Side-chain swaps in a minibinder against a Schlafen AlbA-2 domain protein

The starting design was a helical, 80-residue minibinder set against a loop-rich surface of a Schlafen AlbA-2 domain-containing protein from Jeotgalibacillus. All structures here, and all gains, losses and neutral effects, were computed rather than measured.

Target sequence: MIIIKSIHQIMQLIGRLDAHVADDFEGQDLDFKQWSLKTEDNIRKMVEYAICMANGGGGSVVFGIADGVKGHSKTILGVPDHLDIAYFHQRVFEETRPQLSAEFDLVELDYGTGRVLIMTVDGRGGPYTFADGKSVIRKGKECLTIEKKI

Starting binder: NFFIAFLEFLDELAKAKESKIAKDLLVLAIKGIYEESKKGGEKAKKYKKIAELLGEIVSNLPESENPLWYIRMVRFIVEQ

Here is the predicted structure of the unmutated complex.
């Protein structure tokens, strides 16, 4: 069983992004994602990474962080207001097999720097797939395709 | 760069809860990008790509009560 970082631990790492790139903190249980302009692109990543993390033992994805950029002040972009978190939960639940209930936390950053959305899944249940039977699993910092037939 | 400095100013306005003013000025900044995209040459190609991405921001901006994320996304896109 993978020990999953708490929201508090994740927020401490976010506070260090002025001195570190986000990739340095990514691993088995943690990934950072920029919030995309198109809502469906964000939901697609939610579904993919919920499956990936849950199959990999559990973890969290932080939306609102640019993960491939070195410029510390450019890393924390945040998420927009008016997020329909119940809809995100519903879409992840409906688009995963078996249905996966992800936990979502909208967290305010210090000093008015914005908000991040943290999606957390545990590693219980599964294995999980997309609706079409394709699947992914977290290995280190990557989500790798699973070639499984059942 | 004047444009980046302007977006940083809008960031401060949004953080200070001057959200309507920051939104109105952001719309003007986006219109400026569209006007540059209509000019010819190699510079216009960059602005056309930026304008396409920013179309989503203009669509969603009227519903926003806090434009901070939108200001930062415009800055991020322009800096790429």
């Amino acid at each position: 069983m993978i020990i999953i970082k708490s929201i508090h631990q994740i927020m401490q790492l976010i506070g260090r992004l002025d001195a570190h790139v986000a990739d340095d903190f990514e691993g088995q249980d943690l990934d950072f994602k920029q919030w995309s302009l198109k809502t469906e692109d964000n939901i697609r990543k939610m579904v993919e990474y919920a499956i990936c993390m849950a199959n990999g033992g559990g973890g969290s994805v932080v939306f609102g962080i640019a993960d491939g950029v070195k410029g510390h002040s450019k890393t924390i972009l945040g998420v927009p207001d008016h997020l329909d978190i119940a809809y995100f939960h519903q879409r992840v639940f409906e688009e995963t097999r078996p249905q996966l209930s992800a936990e979502f936390d909208l967290v305010e950053l210090d000093y008015g720097t914005g908000r991040v959305l943290i999606m957390t899944v545990d590693g219980r249940g599964g294995p999980y797939t997309f609706a079409d039977g394709k699947s992914v699993i977290r290995k280190g910092k990557e989500c790798l395709t699973i070639e499984k037939k059942i | 760069n004047f444009f980046i400095a302007f977006l940083e100013f809008l960031d401060e306005l949004a953080k200070a809860k001057e959200s309507k003013i920051a939104k109105d000025l952001l719309v003007l900044a986006i219109k400026g990008i569209y006007e540059e995209s209509k000019k010819g040459g190699e510079k216009a190609k960059k602005y056309k790509k930026i304008a396409e991405l920013l179309g989503e921001i203009v669509s969603n901006l009227p519903e926003s009560e806090n434009p901070l994320w939108y200001i930062r996304m415009v800055r991020f896109i322009v800096e790429q």

Binder helix 4 lay across target Q34, W35, L37 and the stretch from L77 to P80, and also reached target T113. The binder loop before it hydrogen-bonded to target D81 and H82, while helix 3 met target L37. Each swap was made in, and compared with, the best design so far, called the parent sequence.

Trial 1 was W69->K in helix 4. The tryptophan rested against target W35, G78, V79 and P80 and hydrogen-bonded to the G78 backbone. The swap was predicted to be strongly deleterious. The variant could not be placed reliably on the target, probably because a flexible, charged lysine is a poor substitute for a broad ring on this largely nonpolar patch.

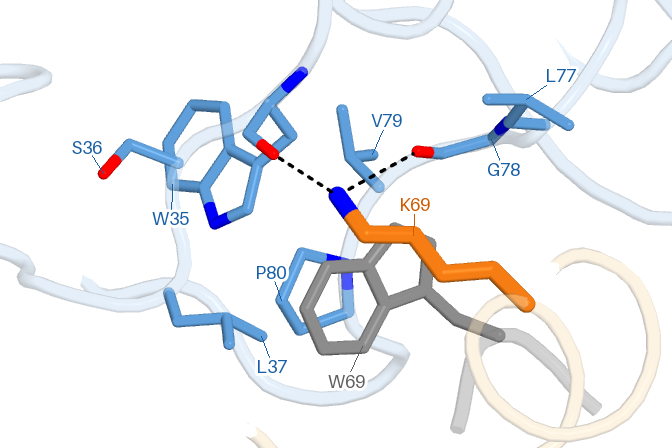
W69->K, with the old side chain in gray, the new one in orange and target residues, including W35 and G78 to P80, in blue. These views use one predicted model apiece and draw its polar contacts as dashes; the text counts only contacts that most of the models share.

Trial 2, R72->Y, replaced a helix 4 arginine that leaned on target L77 and hydrogen-bonded to the backbone of target T113. The variant underperformed in silico, and its binding geometry was uncertain. Tyrosine can cover a leucine, but may lack the reach and flexibility to make that backbone bond too.

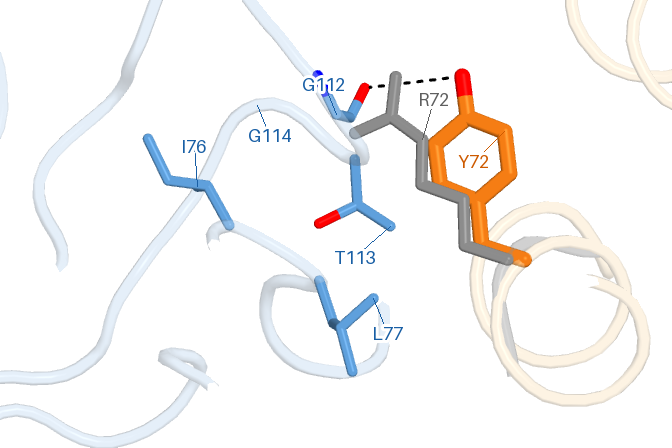
R72->Y beside target I76, L77 and T113.

In trial 3, L61->V shortened a binder loop residue with no consistent target contact. The effect was predicted to be neutral. Valine made no lasting contact either, and binder S64 lost its hydrogen bond to target D81, suggesting that this bond contributed little.

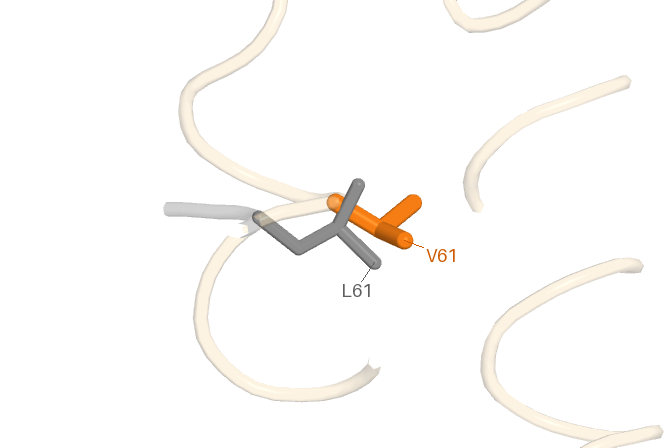
L61->V, with no target residue near enough to show.

Trial 4 tested E56->Y in helix 3, where glutamate only grazed target L37 and K38. In silico, it performed about as well as the parent sequence, which was kept. Tyrosine settled against both residues and hydrogen-bonded to the L37 backbone, and binder L53 also met that leucine. Why the added contacts brought no benefit is unclear.

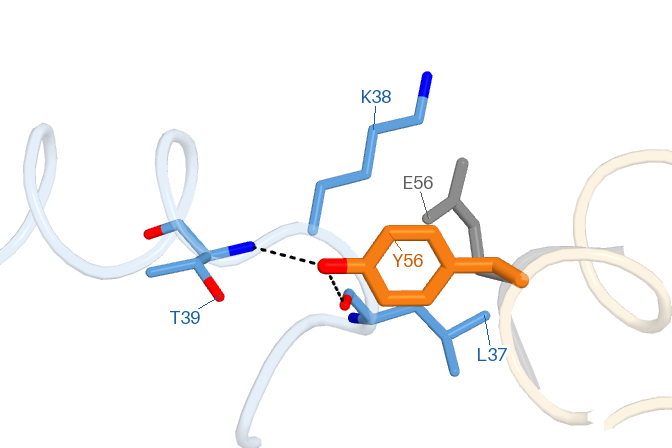
E56->Y near target L37, K38 and T39.

Trial 5 was F76->H, at a helix 4 phenylalanine that lay against target Q34. This was computed to be favorable, and the variant became the parent sequence. Histidine hydrogen-bonded to Q34 and touched target L77, so a polar ring plausibly suited the glutamine amide better. Elsewhere, binder L54, E65 and W69 gained packing with target L37, D81 and S36, respectively, while binder E63, S64 and E65 lost their hydrogen bonds to the target.

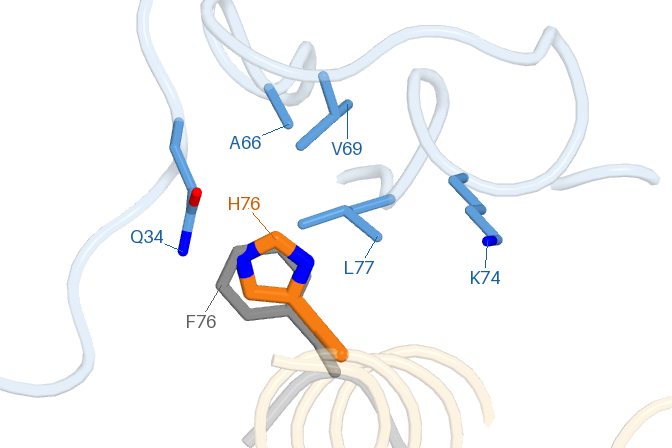
F76->H among target residues including Q34, K74 and L77.

In trial 6, E79->R reversed the charge of a helix 4 residue that just brushed target K74. By the model, binding was about as likely as before, and the swap was not kept. Arginine packed against K74, though any gain may have been offset by bringing two positive charges together.

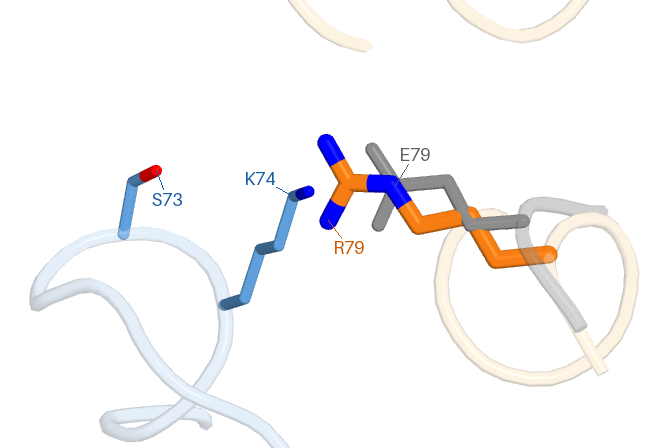
E79->R next to target S73 and K74.

Trial 7, S64->T, added a methyl group to a binder loop serine that by now had no stable target contact. The swap was predicted to be neutral and was left out. Threonine did not engage the target either, consistent with a position of little importance to the interface.

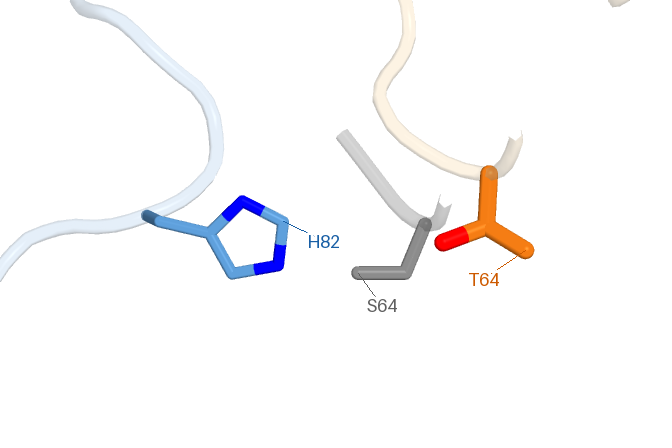
S64->T near target H82.

Trial 8 repeated W69->K in the parent sequence carrying H76. Here the tryptophan spanned target W35 to L37 and G78 to P80, still bonded to the G78 backbone. The variant was far less likely to bind, by the model, and had no dependable placement. Binder H76 apparently could not compensate for losing a ring that bridged two target loops.

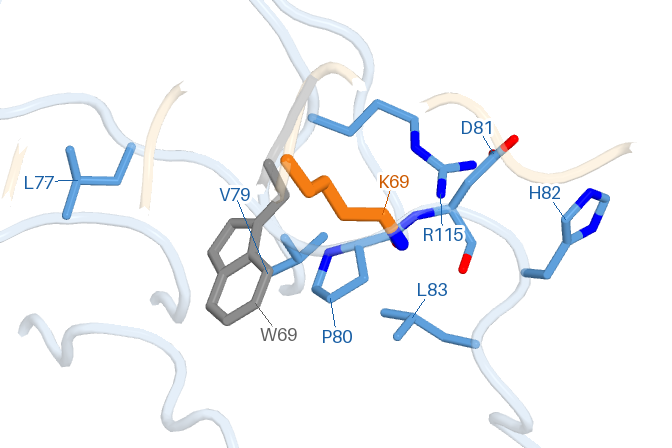
W69->K laid onto the earlier design's pose, with target residues including L77, V79, P80 and D81.

Trial 9 was R72->E, at the arginine contacting target L77 and the T113 backbone. It was computed to be highly unfavorable, and no trustworthy complex emerged. Glutamate is shorter, and its carboxylate cannot donate a hydrogen bond to a backbone carbonyl, which likely mattered here.

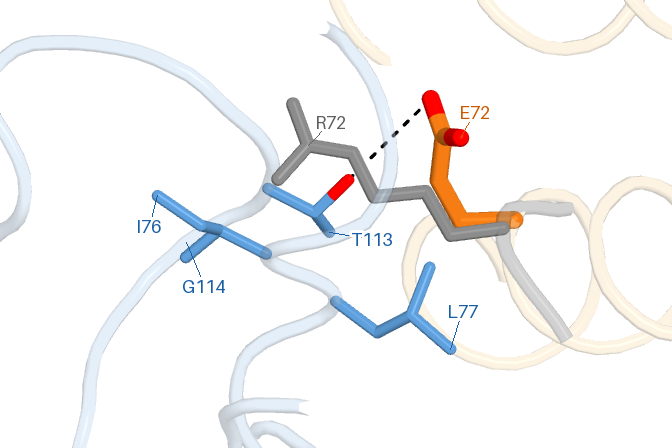
R72->E alongside target L77, T113 and G114.

Trial 10, R72->S, put a small, uncharged residue in place of that same link to target L77 and T113. It underperformed by a wide margin in silico, again without a well-defined complex. Negative charge alone therefore seems an incomplete explanation at this position. The milder penalty for tyrosine suggests that bulk preserved part of arginine's contribution.

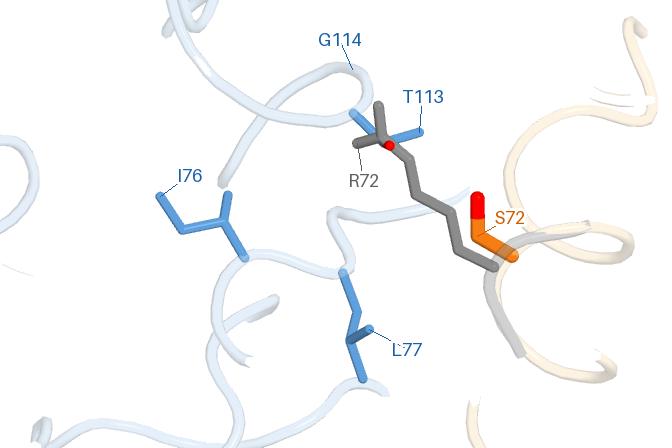
R72->S with target I76, L77, T113 and G114.

Trial 11 made the swap S19->Y in helix 2, where serine had no persistent contact with the target. The variant outperformed the parent sequence in silico and took its place. Tyrosine also stayed off the interface, so the contacts do not explain the gain. An effect on the binder's own fold is one possibility.

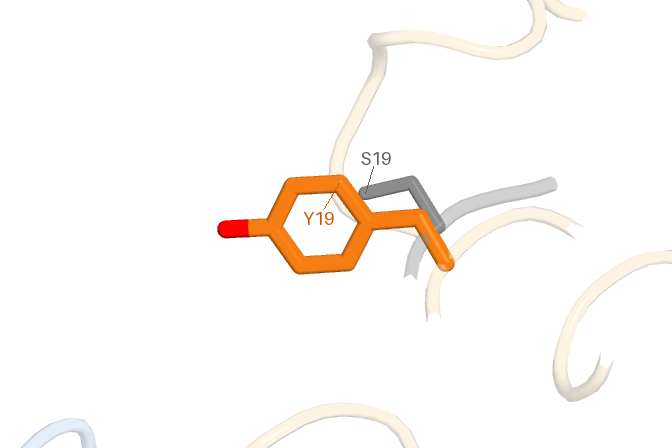
S19->Y, with no target residue within drawing distance.

In trial 12, L54->F enlarged a helix 3 residue that touched target L37. This was predicted to be beneficial and was carried forward. Phenylalanine kept the same partner, and its broader nonpolar face may have covered that leucine more fully.

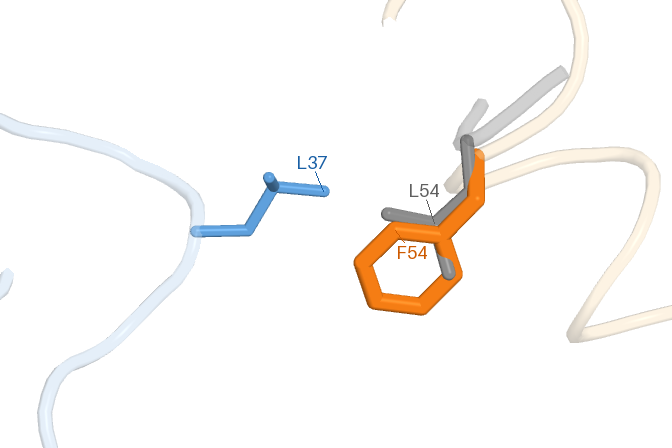
L54->F beside target L37.

Trial 13 was E65->R, at a binder loop glutamate resting against target D81 and H82. By the model, the variant was less likely to bind. The arginine's backbone hydrogen-bonded to D81, as did binder S64, and binder E56 and M73 reached target L37. However, the glutamate's packing was gone, binder F54 left L37, and binder K15 lost a contact with target G112. This rearrangement may have outweighed any attraction between arginine and aspartate.

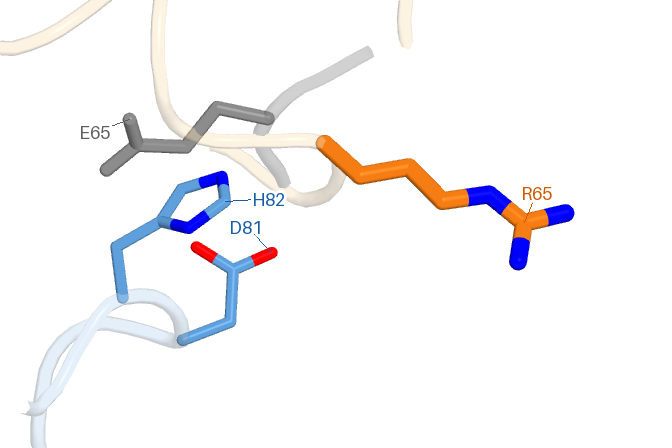
E65->R near target D81 and H82.

Trial 14, N66->Q, lengthened a binder loop residue whose backbone hydrogen-bonded to target D81. The swap was computed to be unfavorable. That bond survived, leaving no explanation in the contacts, although asparagine may better support the loop's shape just before helix 4.

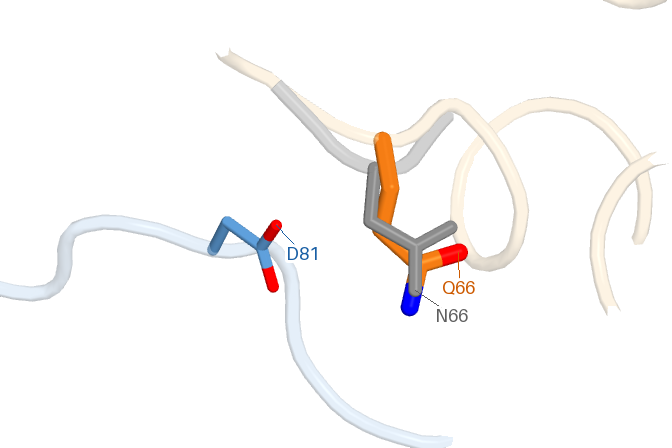
N66->Q next to target D81.

Trial 15 tested W69->S, at the tryptophan that covered target W35 to L37 and G78 to P80. It was predicted to be deleterious. Serine touched only G78 and V79 and lacked the backbone hydrogen bond. Binder Y70 picked up target L37 and P80, binder R72 met target S73, and binder L53 lost L37. Neighbors may have partly compensated around the small serine, which cost less than lysine had, though in a different parent sequence.

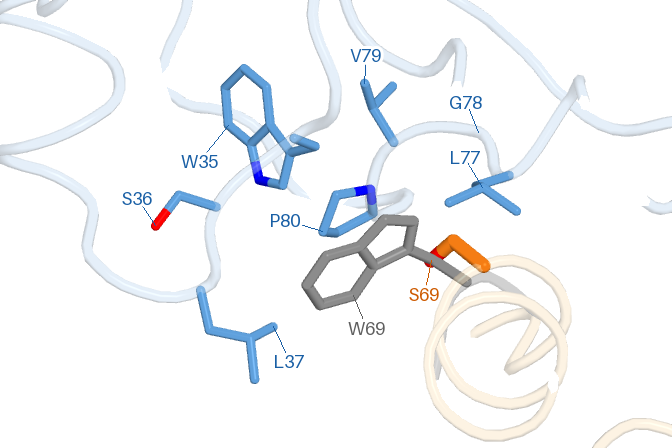
W69->S amid target W35 to L37 and L77 to P80.

Trial 16 was K15->W in helix 1, where lysine lay against target G112. The variant greatly underperformed in silico. Tryptophan still touched G112, so the contacts leave the drop unexplained. The rigid ring may have fitted poorly, or the positive charge may have mattered.

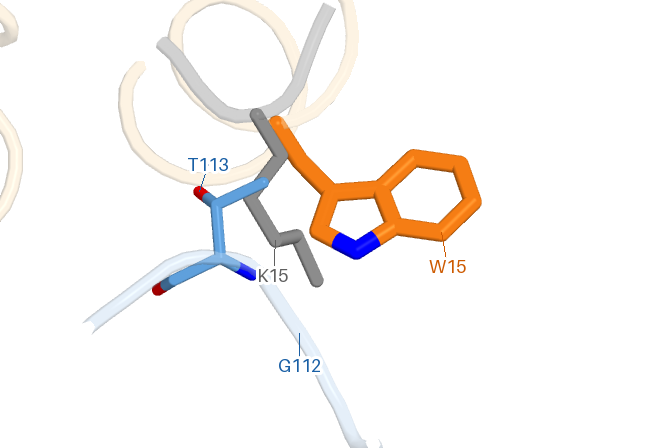
K15->W beside target G112 and T113.

The best design of the series combined F76->H, S19->Y and L54->F. It far outperformed the start in silico, and its interface was predicted with confidence.

Final binder: NFFIAFLEFLDELAKAKEYKIAKDLLVLAIKGIYEESKKGGEKAKKYKKIAELFGEIVSNLPESENPLWYIRMVRHIVEQ

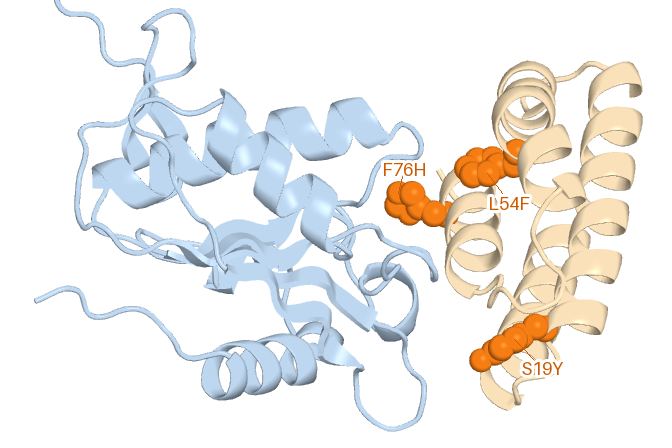
The final complex, with the target in pale blue, the binder in pale orange and side chains differing from the start as orange spheres.

Against this target, the predictions favor an interface centered on binder helix 4. Position 69 calls for tryptophan, bridging two target loops and bonding to the target G78 backbone. Position 72 calls for arginine, which in the final design lay along target L77 and bonded to the backbones of target I76 and T113. At 76, histidine is preferred to phenylalanine opposite target Q34. Binder M73 against Q34 and binder R75 bonded to the target S73 backbone completed this face, though neither was varied.

Around that center, the predictions favor nonpolar cover for target L37, supplied by binder L53, F54 and I57, with phenylalanine preferred to leucine at 54. They also favor keeping binder K15, E65 and N66, and placing tyrosine at 19, away from the interface. They argue against small or charged residues at 69, short, acidic or aromatic replacements at 72, tryptophan at 15, and longer side chains at 65 and 66. Extra contacts at 56 or 79 brought no predicted advantage.